Target, a Por secretion system C-terminal sorting domain-containing protein from Chitinophagaceae: MYIQSLQPNLVDTSSYLTVQADRTGRLILKVLDVEGRMAKTVVTNISEGVQQLVVNMSDLVSGRYIMNAFSGDVFIKSIKFEKQ

Starting minibinder: DKKEAEELKKILMHMLESLYKTASPENKKIIETMLDILNRNREISLKDLRKIFRAIMKIMDEQ

Modelled complex:
């Protein structure tokens, strides 16, 4: 499973995560604030192929965040973003 | 919370391992030290984990 982008990375309410998967799987997004606190966790199922997921950030206070993405238990990448 | 510390520790190890692949020689030494601290300290506090996280963020901003 590959994550191509989170766009926009300057987020008002929501952003779009572009994901490419070679098979059905579970995507887990663990979002940390700048203090290293878990701000939210998103769990969703991903189908084979390229897809865009809407990630709702409306519950986050303004600030900088790191999104840590996992395919099941397998770490994929960290993505920086800012919530306005 | 002990569970929160364990979860954060696992995330930090993943972040450090990922950053290591493309890090400068200076940052590789820093990452190795942080990984060693995480591997040897079974009861590392949330405060210390957050200090390591801030160091990780600084490295991420440089790369």
């Amino acid at each position: 499973m590959y994550i191509q982008s989170l766009q926009p990375n300057l987020v008002d309410t929501s952003s779009y995560l572009t994901v490419q998967a070679d098979r059905t799987g579970r995507l887990i997004l663990k979002v940390l604030d700048v203090e290293g606190r878990m701000a939210k966790t998103v769990v969703t199922n991903i189908s084979e192929g390229v897809q865009q997921l809407v990630v709702n950030m409306s519950d986050l206070v303004s600030g900088r965040y790191i999104m840590n993405a996992f395919s099941g238990d397998v770490f994929i990448k960290s993505i920086k973003f800012e919530k306005q | 919370d002990k569970k929160e510390a364990e979860e954060l520790k696992k995330i930090l190890m993943h972040m450090l391992e990922s950053l290591y692949k493309t890090a400068s020689p200076e940052n590789k030494k820093i990452i190795e030290t942080m990984l060693d601290i995480l591997n040897r300290n079974r009861e590392i506090s949330l405060k210390d984990l957050r200090k390591i996280f801030r160091a990780i963020m600084k490295i991420m901003d440089e790369q």

All structures were modeled, and every binding effect is a prediction rather than a measurement.

## Variant 1

Predicted binding with the binder mutations leucine 8 to glutamate and histidine 14 to leucine worsened sharply, so the starting design remained the running best. Leu8 had rested against target Leu32, whereas Glu8 only grazed target Gly36. Position 14 kept target Phe75 but lost Phe70, and binder Ile11 left target Lys30 and Asn68. Reduced nonpolar packing along helix 1 probably contributed.

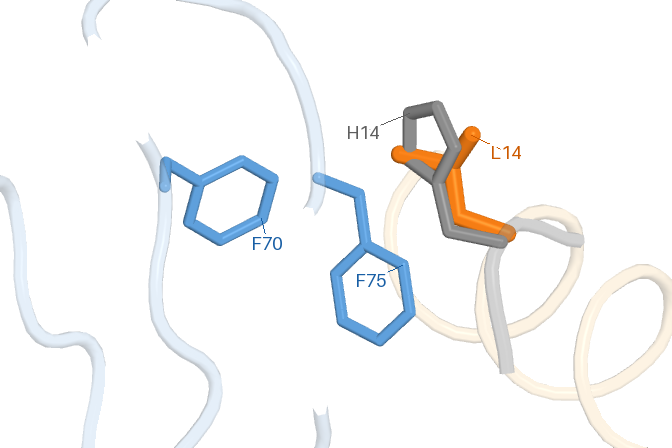
Histidine 14 to leucine beside target Phe70 and Phe75, with the old side chain gray, the new one orange and target residues blue. Each close-up shows one of several predicted models, with close polar atoms joined by dashes; the text goes by what most predictions agree on, which may be fewer bonds.

## Variant 2

Changing threonine 33 to arginine and phenylalanine 53 to valine was neutral for predicted binding and was not retained. Binder position 33 made no lasting contact. The smaller Val53 kept target Val34 and Gly36 but lost Leu32, Glu35 and Ile66. New contacts from binder Leu8, Met15 and Met57 may have compensated.

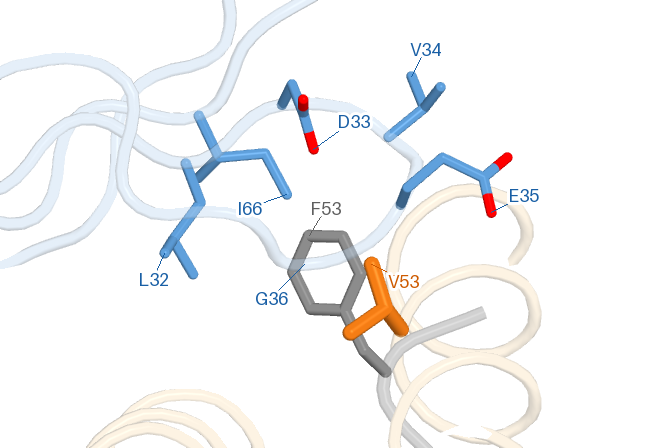
Phenylalanine 53 to valine, with target Leu32 through Gly36 and Ile66.

## Variant 3

When leucine 8 to alanine and arginine 54 to leucine were made, modeled binding went down steeply, and both were discarded. Ala8 did not reach target Leu32, and uncharged Leu54 exchanged a salt bridge with target Glu35 for a glancing contact with Val34. Either mutation could have been responsible.

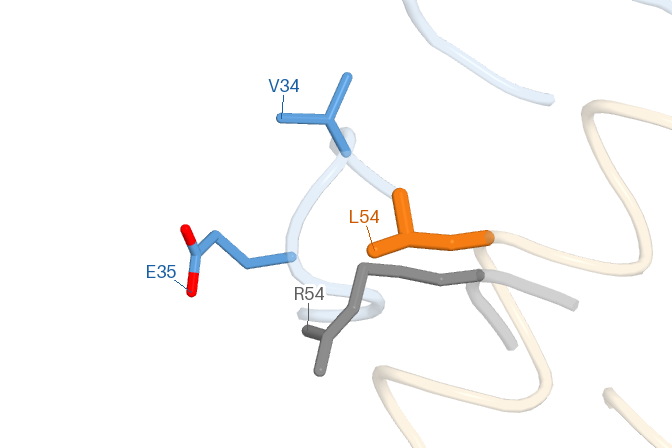
Arginine 54 to leucine, with target Val34 and Glu35.

## Variant 4

Introduced together, glutamate 7 to serine, methionine 15 to proline and arginine 54 to leucine severely compromised predicted affinity and were rejected. Ser7 and Leu54 lost the salt bridges to target Lys30 and Glu35, respectively, and position 15 shifted from target Asn68 to Ser78. Proline lacks a backbone amide hydrogen and may also have distorted helix 1.

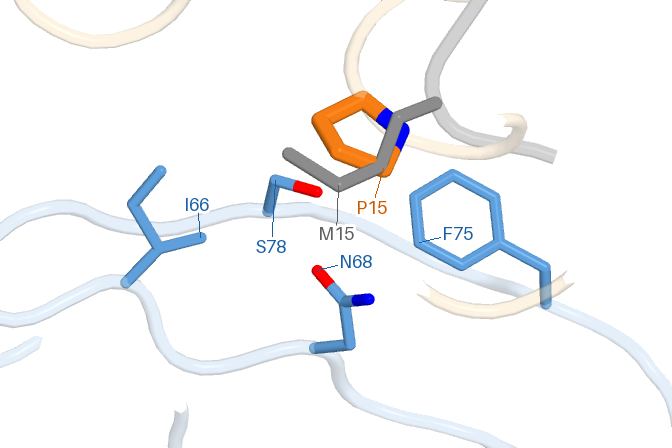
Methionine 15 to proline, with target Ile66, Asn68, Phe75 and Ser78.

## Variant 5

Leucine 8 to tyrosine, arginine 50 to proline and aspartate 61 to glutamate, when placed in the running best, shifted computed binding very unfavorably and were dropped. Previously, Leu8 had touched target Leu32, Arg50 had hydrogen-bonded to the backbone of target Glu35, and Asp61 had paired with target Arg64 and Lys80. The variant could not be placed reliably on the target, so crowding by tyrosine or helix strain from proline remained conjecture.

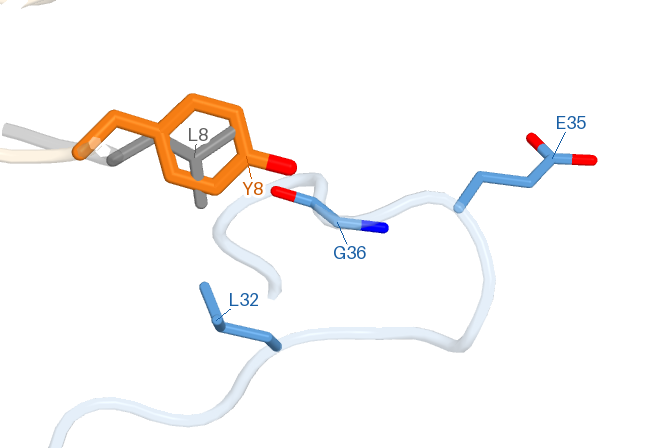
Leucine 8 to tyrosine, with target Leu32, Glu35 and Gly36.

## Variant 6

Once glutamate 7 to asparagine, leucine 8 to tyrosine and arginine 50 to leucine were made, the predicted interaction was greatly undermined, and the running best stood. The original residues had engaged target Lys30, Met38, Leu32 and Glu35, but again no dependable binding geometry emerged. Binder Tyr8, shared with variant 5, was a plausible but unproven cause.

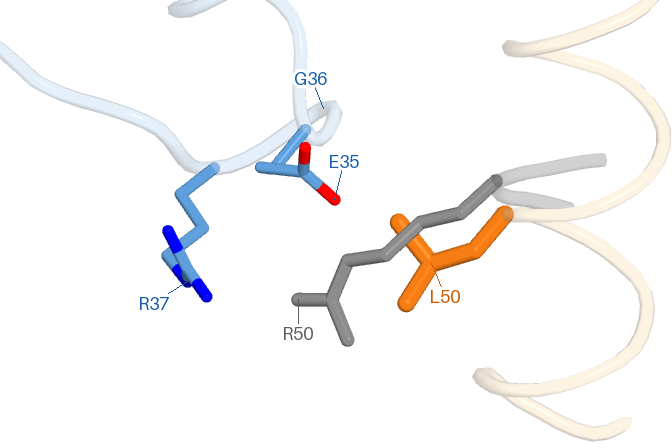
Arginine 50 to leucine, with target Glu35, Gly36 and Arg37.

## Variant 7

Predicted binding with isoleucine 11 to methionine and phenylalanine 53 to isoleucine held, and neither was adopted. The longer Met11 added target Leu32 and Met38 to Lys30 and Asn68, while Ile53 retained only target Val34, so gains and losses may have canceled. The salt bridge to target Glu35 passed from binder Arg54 to Arg50.

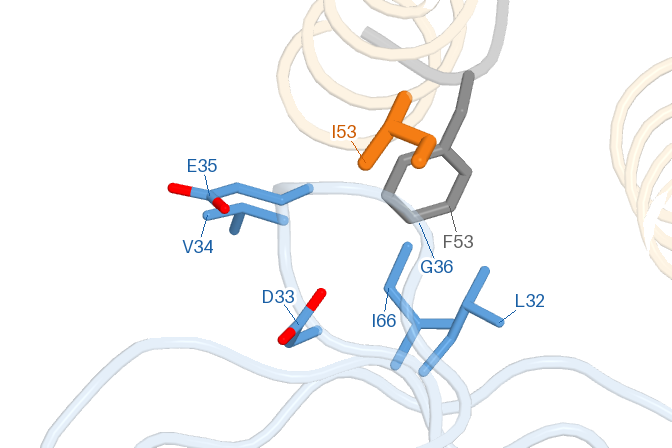
Phenylalanine 53 to isoleucine, with target Leu32 through Gly36 and Ile66.

## Variant 8

Changing arginine 54 to lysine and methionine 57 to arginine helped predicted binding, giving a new running best. Lys54 preserved the salt bridge to target Glu35. Arg57 kept methionine's packing against target Val34 and Ile66 and added a hydrogen bond to the Val34 backbone. That bond may have outweighed repulsion from nearby target Arg64, which lost its pairing with binder Asp61, although neither mutation was tested alone.

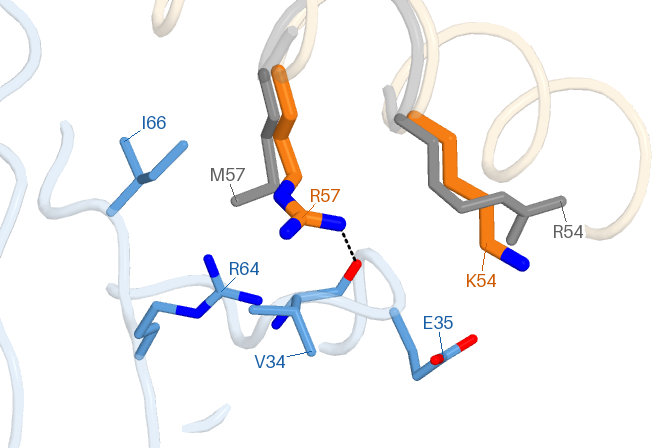
Methionine 57 to arginine and arginine 54 to lysine, with target Val34, Glu35, Arg64 and Ile66.

## Variant 9

When isoleucine 11 to leucine, lysine 47 to proline and arginine 57 to valine were made, modeled binding went down, and the variant was set aside. Val57 touched target Ile66 but lost both the packing and the hydrogen bond with Val34. Leu11 traded target Lys30 for Leu32, Phe70 and Phe75, while binder Leu8 disengaged from target Leu32. Binder position 47 stayed off the interface.

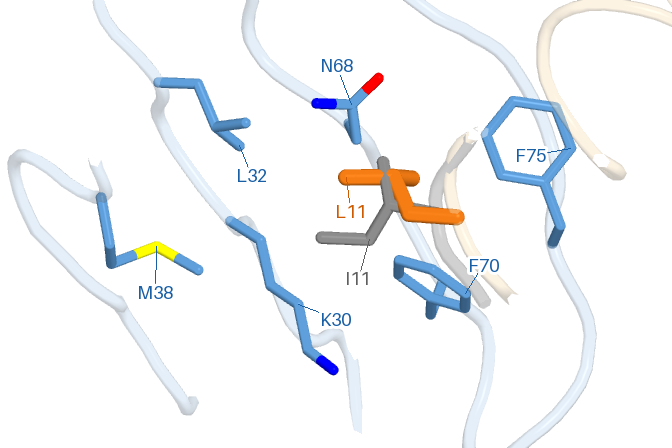
Isoleucine 11 to leucine, with target Lys30, Leu32, Met38, Asn68, Phe70 and Phe75.

## Variant 10

Introduced into the binder, lysine 3 to alanine, isoleucine 11 to leucine and arginine 57 to valine compromised predicted affinity, leaving variant 8 the running best. Position 3 had no stable target partner. Leu11 again reached target Leu32 as binder Leu8 left it, and Val57 again missed target Val34. The repetition implicated the two mutations shared with variant 9.

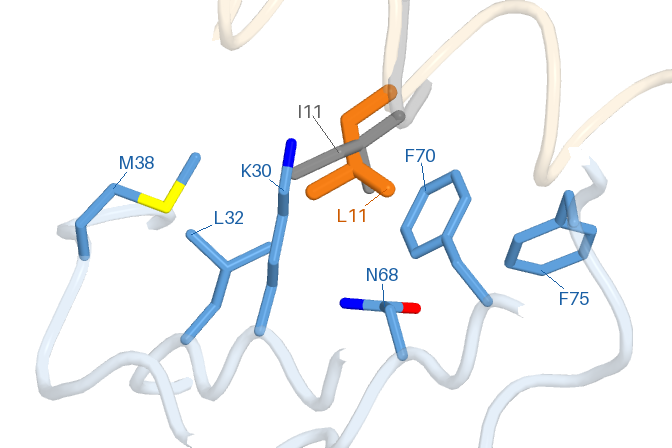
Isoleucine 11 to leucine among target Lys30, Leu32, Met38, Asn68, Phe70 and Phe75.

## Variant 11

Isoleucine 11 to leucine, phenylalanine 53 to valine and arginine 57 to valine, when placed in the running best, shifted computed binding favorably, and all were carried forward. Leu11 now lay against target Met38, Asn68 and Phe70, Val53 against target Leu32, Val34 and Gly36, and Val57 against target Val34. Binder Met15 gained target Leu32 and Asn68, although binder Glu7 lost its salt bridge to target Lys30.

Val53 had brought no gain in variant 2, and Leu11 with Val57 had twice fared worse alongside binder Phe53. Removing the bulky ring perhaps let those two side chains settle differently, making the benefit a property of the combination.

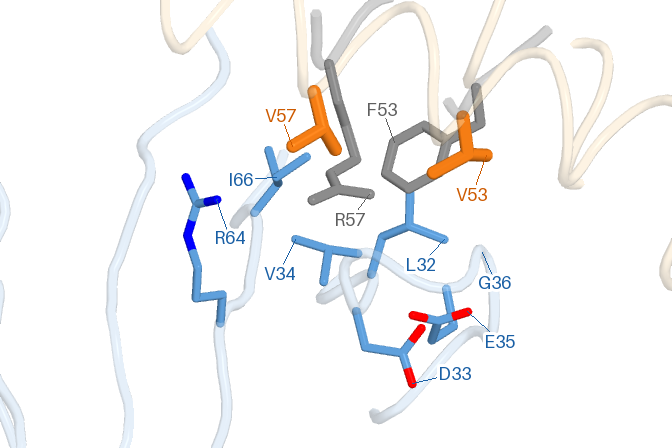
Phenylalanine 53 to valine and arginine 57 to valine, with target Leu32 through Gly36, Arg64 and Ile66.

## Variant 12

Once aspartate 1 to serine, histidine 14 to aspartate and tyrosine 20 to arginine were made, the predicted interaction was strengthened, and this became the running best. Asp14 kept target Phe75 but lost Phe70, and binder Met15 gained target Phe75. Binder positions 1 and 20 formed no persistent contacts. These small differences did not clearly explain the gain.

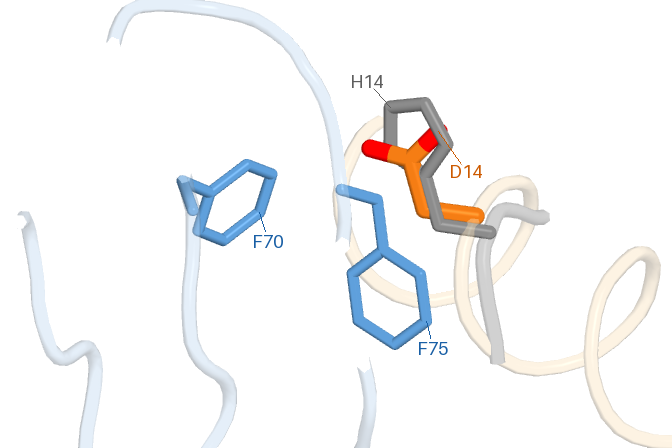
Histidine 14 to aspartate, with target Phe70 and Phe75.

## Variant 13

Predicted binding with leucine 8 to glutamate, leucine 11 to isoleucine and aspartate 14 to alanine worsened greatly, and none was kept. Ile11 and Ala14 retained their predecessors' target partners, but position 8 moved from target Leu32 to Gly36, and binder Met15 lost target Leu32 and Phe75. As in variant 1, a carboxylate seemed ill suited to covering a leucine.

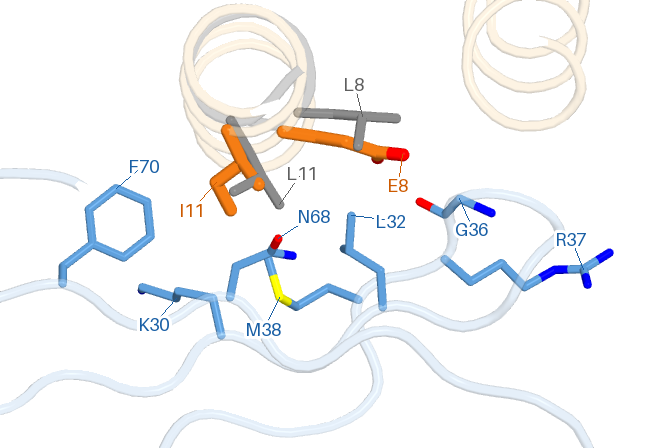
Leucine 11 to isoleucine and leucine 8 to glutamate, with target Lys30, Leu32, Gly36 through Met38, Asn68 and Phe70.

## Variant 14

Changing lysine 10 to serine and lysine 47 to proline was neutral for modeled binding and was not retained. Neither position engaged the target steadily before or after, which probably explained the tolerance.

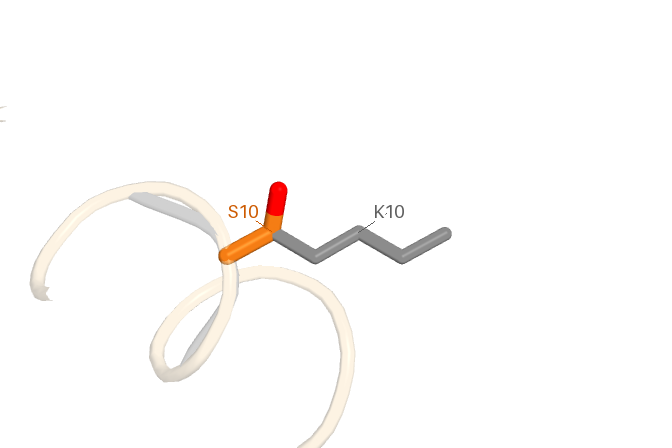
Lysine 10 to serine, with no target residue near enough to draw.

## Variant 15

When isoleucine 31 to valine, methionine 34 to aspartate and leucine 35 to methionine were made in the binder, predicted binding stayed put, as did the running best. All lay in helix 2, outside the interface. Binder Lys54 lost its salt bridge to target Glu35 at no evident cost.

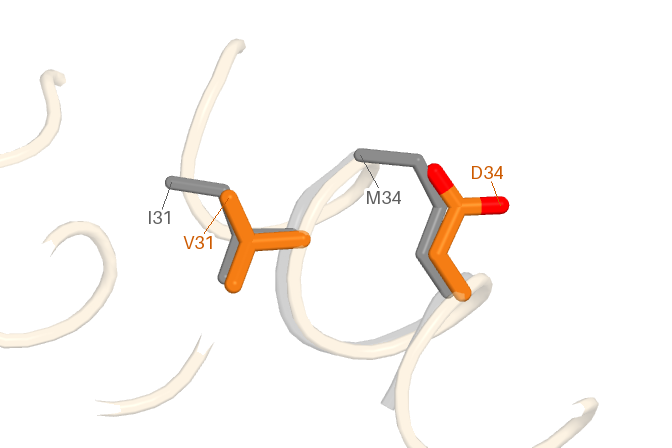
Binder isoleucine 31 to valine and methionine 34 to aspartate, with no target residue nearby.

## Variant 16

Introduced into the binder, aspartate 36 to asparagine, lysine 47 to proline and isoleucine 59 to valine conserved predicted affinity and were not adopted. Neither the old nor the new side chains, in helices 2 and 3, maintained contact with the target.

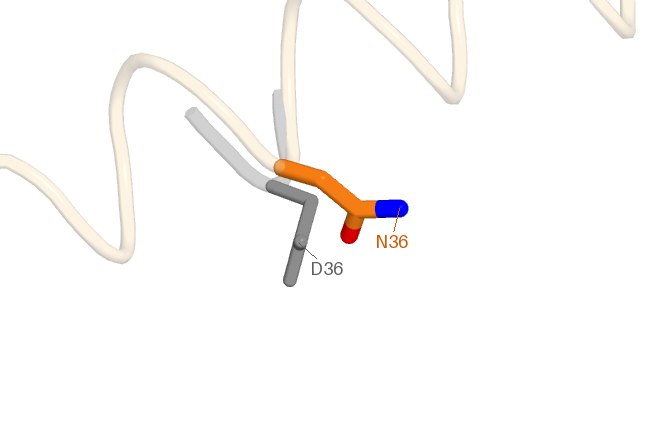
Aspartate 36 to asparagine, with no target residue in range.

## Variant 17

Glutamate 7 to lysine, lysine 54 to glutamine and methionine 60 to histidine, when placed in the running best, shifted computed binding very unfavorably and were discarded. Position 7 lost marginal contacts with target Lys30 and Met38, and neutral Gln54 gave up the salt bridge to target Glu35. His60 kept a backbone hydrogen bond with target Lys80 but exchanged Ile66 for Ser78. Lost charge pairing and nonpolar packing may both have mattered.

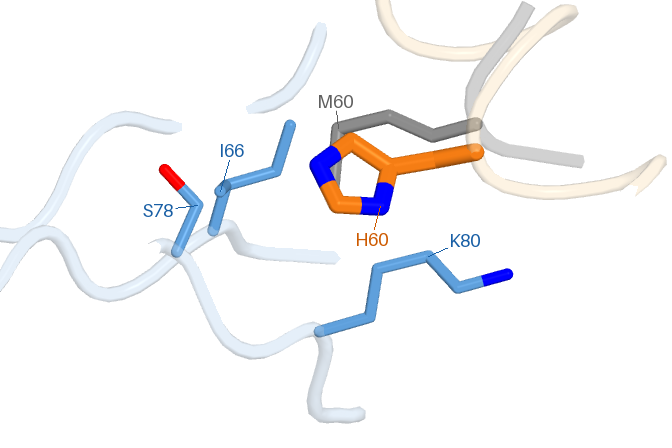
Methionine 60 to histidine, with target Ile66, Ser78 and Lys80.

## Final design

Variant 12, which built on variants 8 and 11, was the overall best, with a confidently modeled interface and far better predicted binding than the starting design.

Final sequence: SKKEAEELKKLLMDMLESLRKTASPENKKIIETMLDILNRNREISLKDLRKIVKAIVKIMDEQ

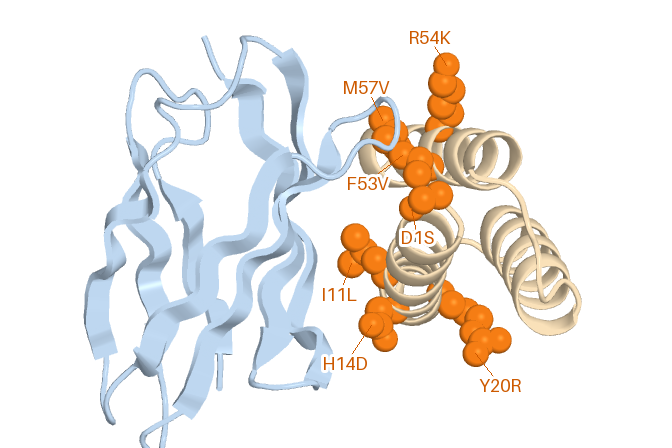
The final complex, with the target pale blue, the binder pale orange and side chains differing from the start as orange spheres.

The predictions favored nonpolar packing from binder helices 1 and 3, flanked by charge pairs, although no mutation was tested singly. In helix 1, Leu8 covered target Leu32, Leu11 met target Met38, Asn68 and Phe70, and flexible Met15 spanned target Leu32, Ile66, Asn68 and Phe75. The binder's small, polar Asp14 and Ser18 bordered that last ring.

In helix 3, compact valines at 53 and 57 suited target Leu32, Val34 and Gly36 when combined with binder Leu11, and Met60 covered target Ile66 and Lys80. Binder Arg50 lay against target Gly36, and binder Asp61 paired with target Arg64 and Lys80. A positive residue at 54, opposite target Glu35, appeared preferable, though the salt bridge itself was sometimes dispensable.

The predictions argued most consistently against replacing binder Leu8, since every variant with a charged, small or aromatic residue there fared far worse. More tentatively, they disfavored binder proline at 15 or 50, a neutral residue at 54, replacement of Glu7 or Met60, and pairing Leu11 with Val57 while Phe53 remained.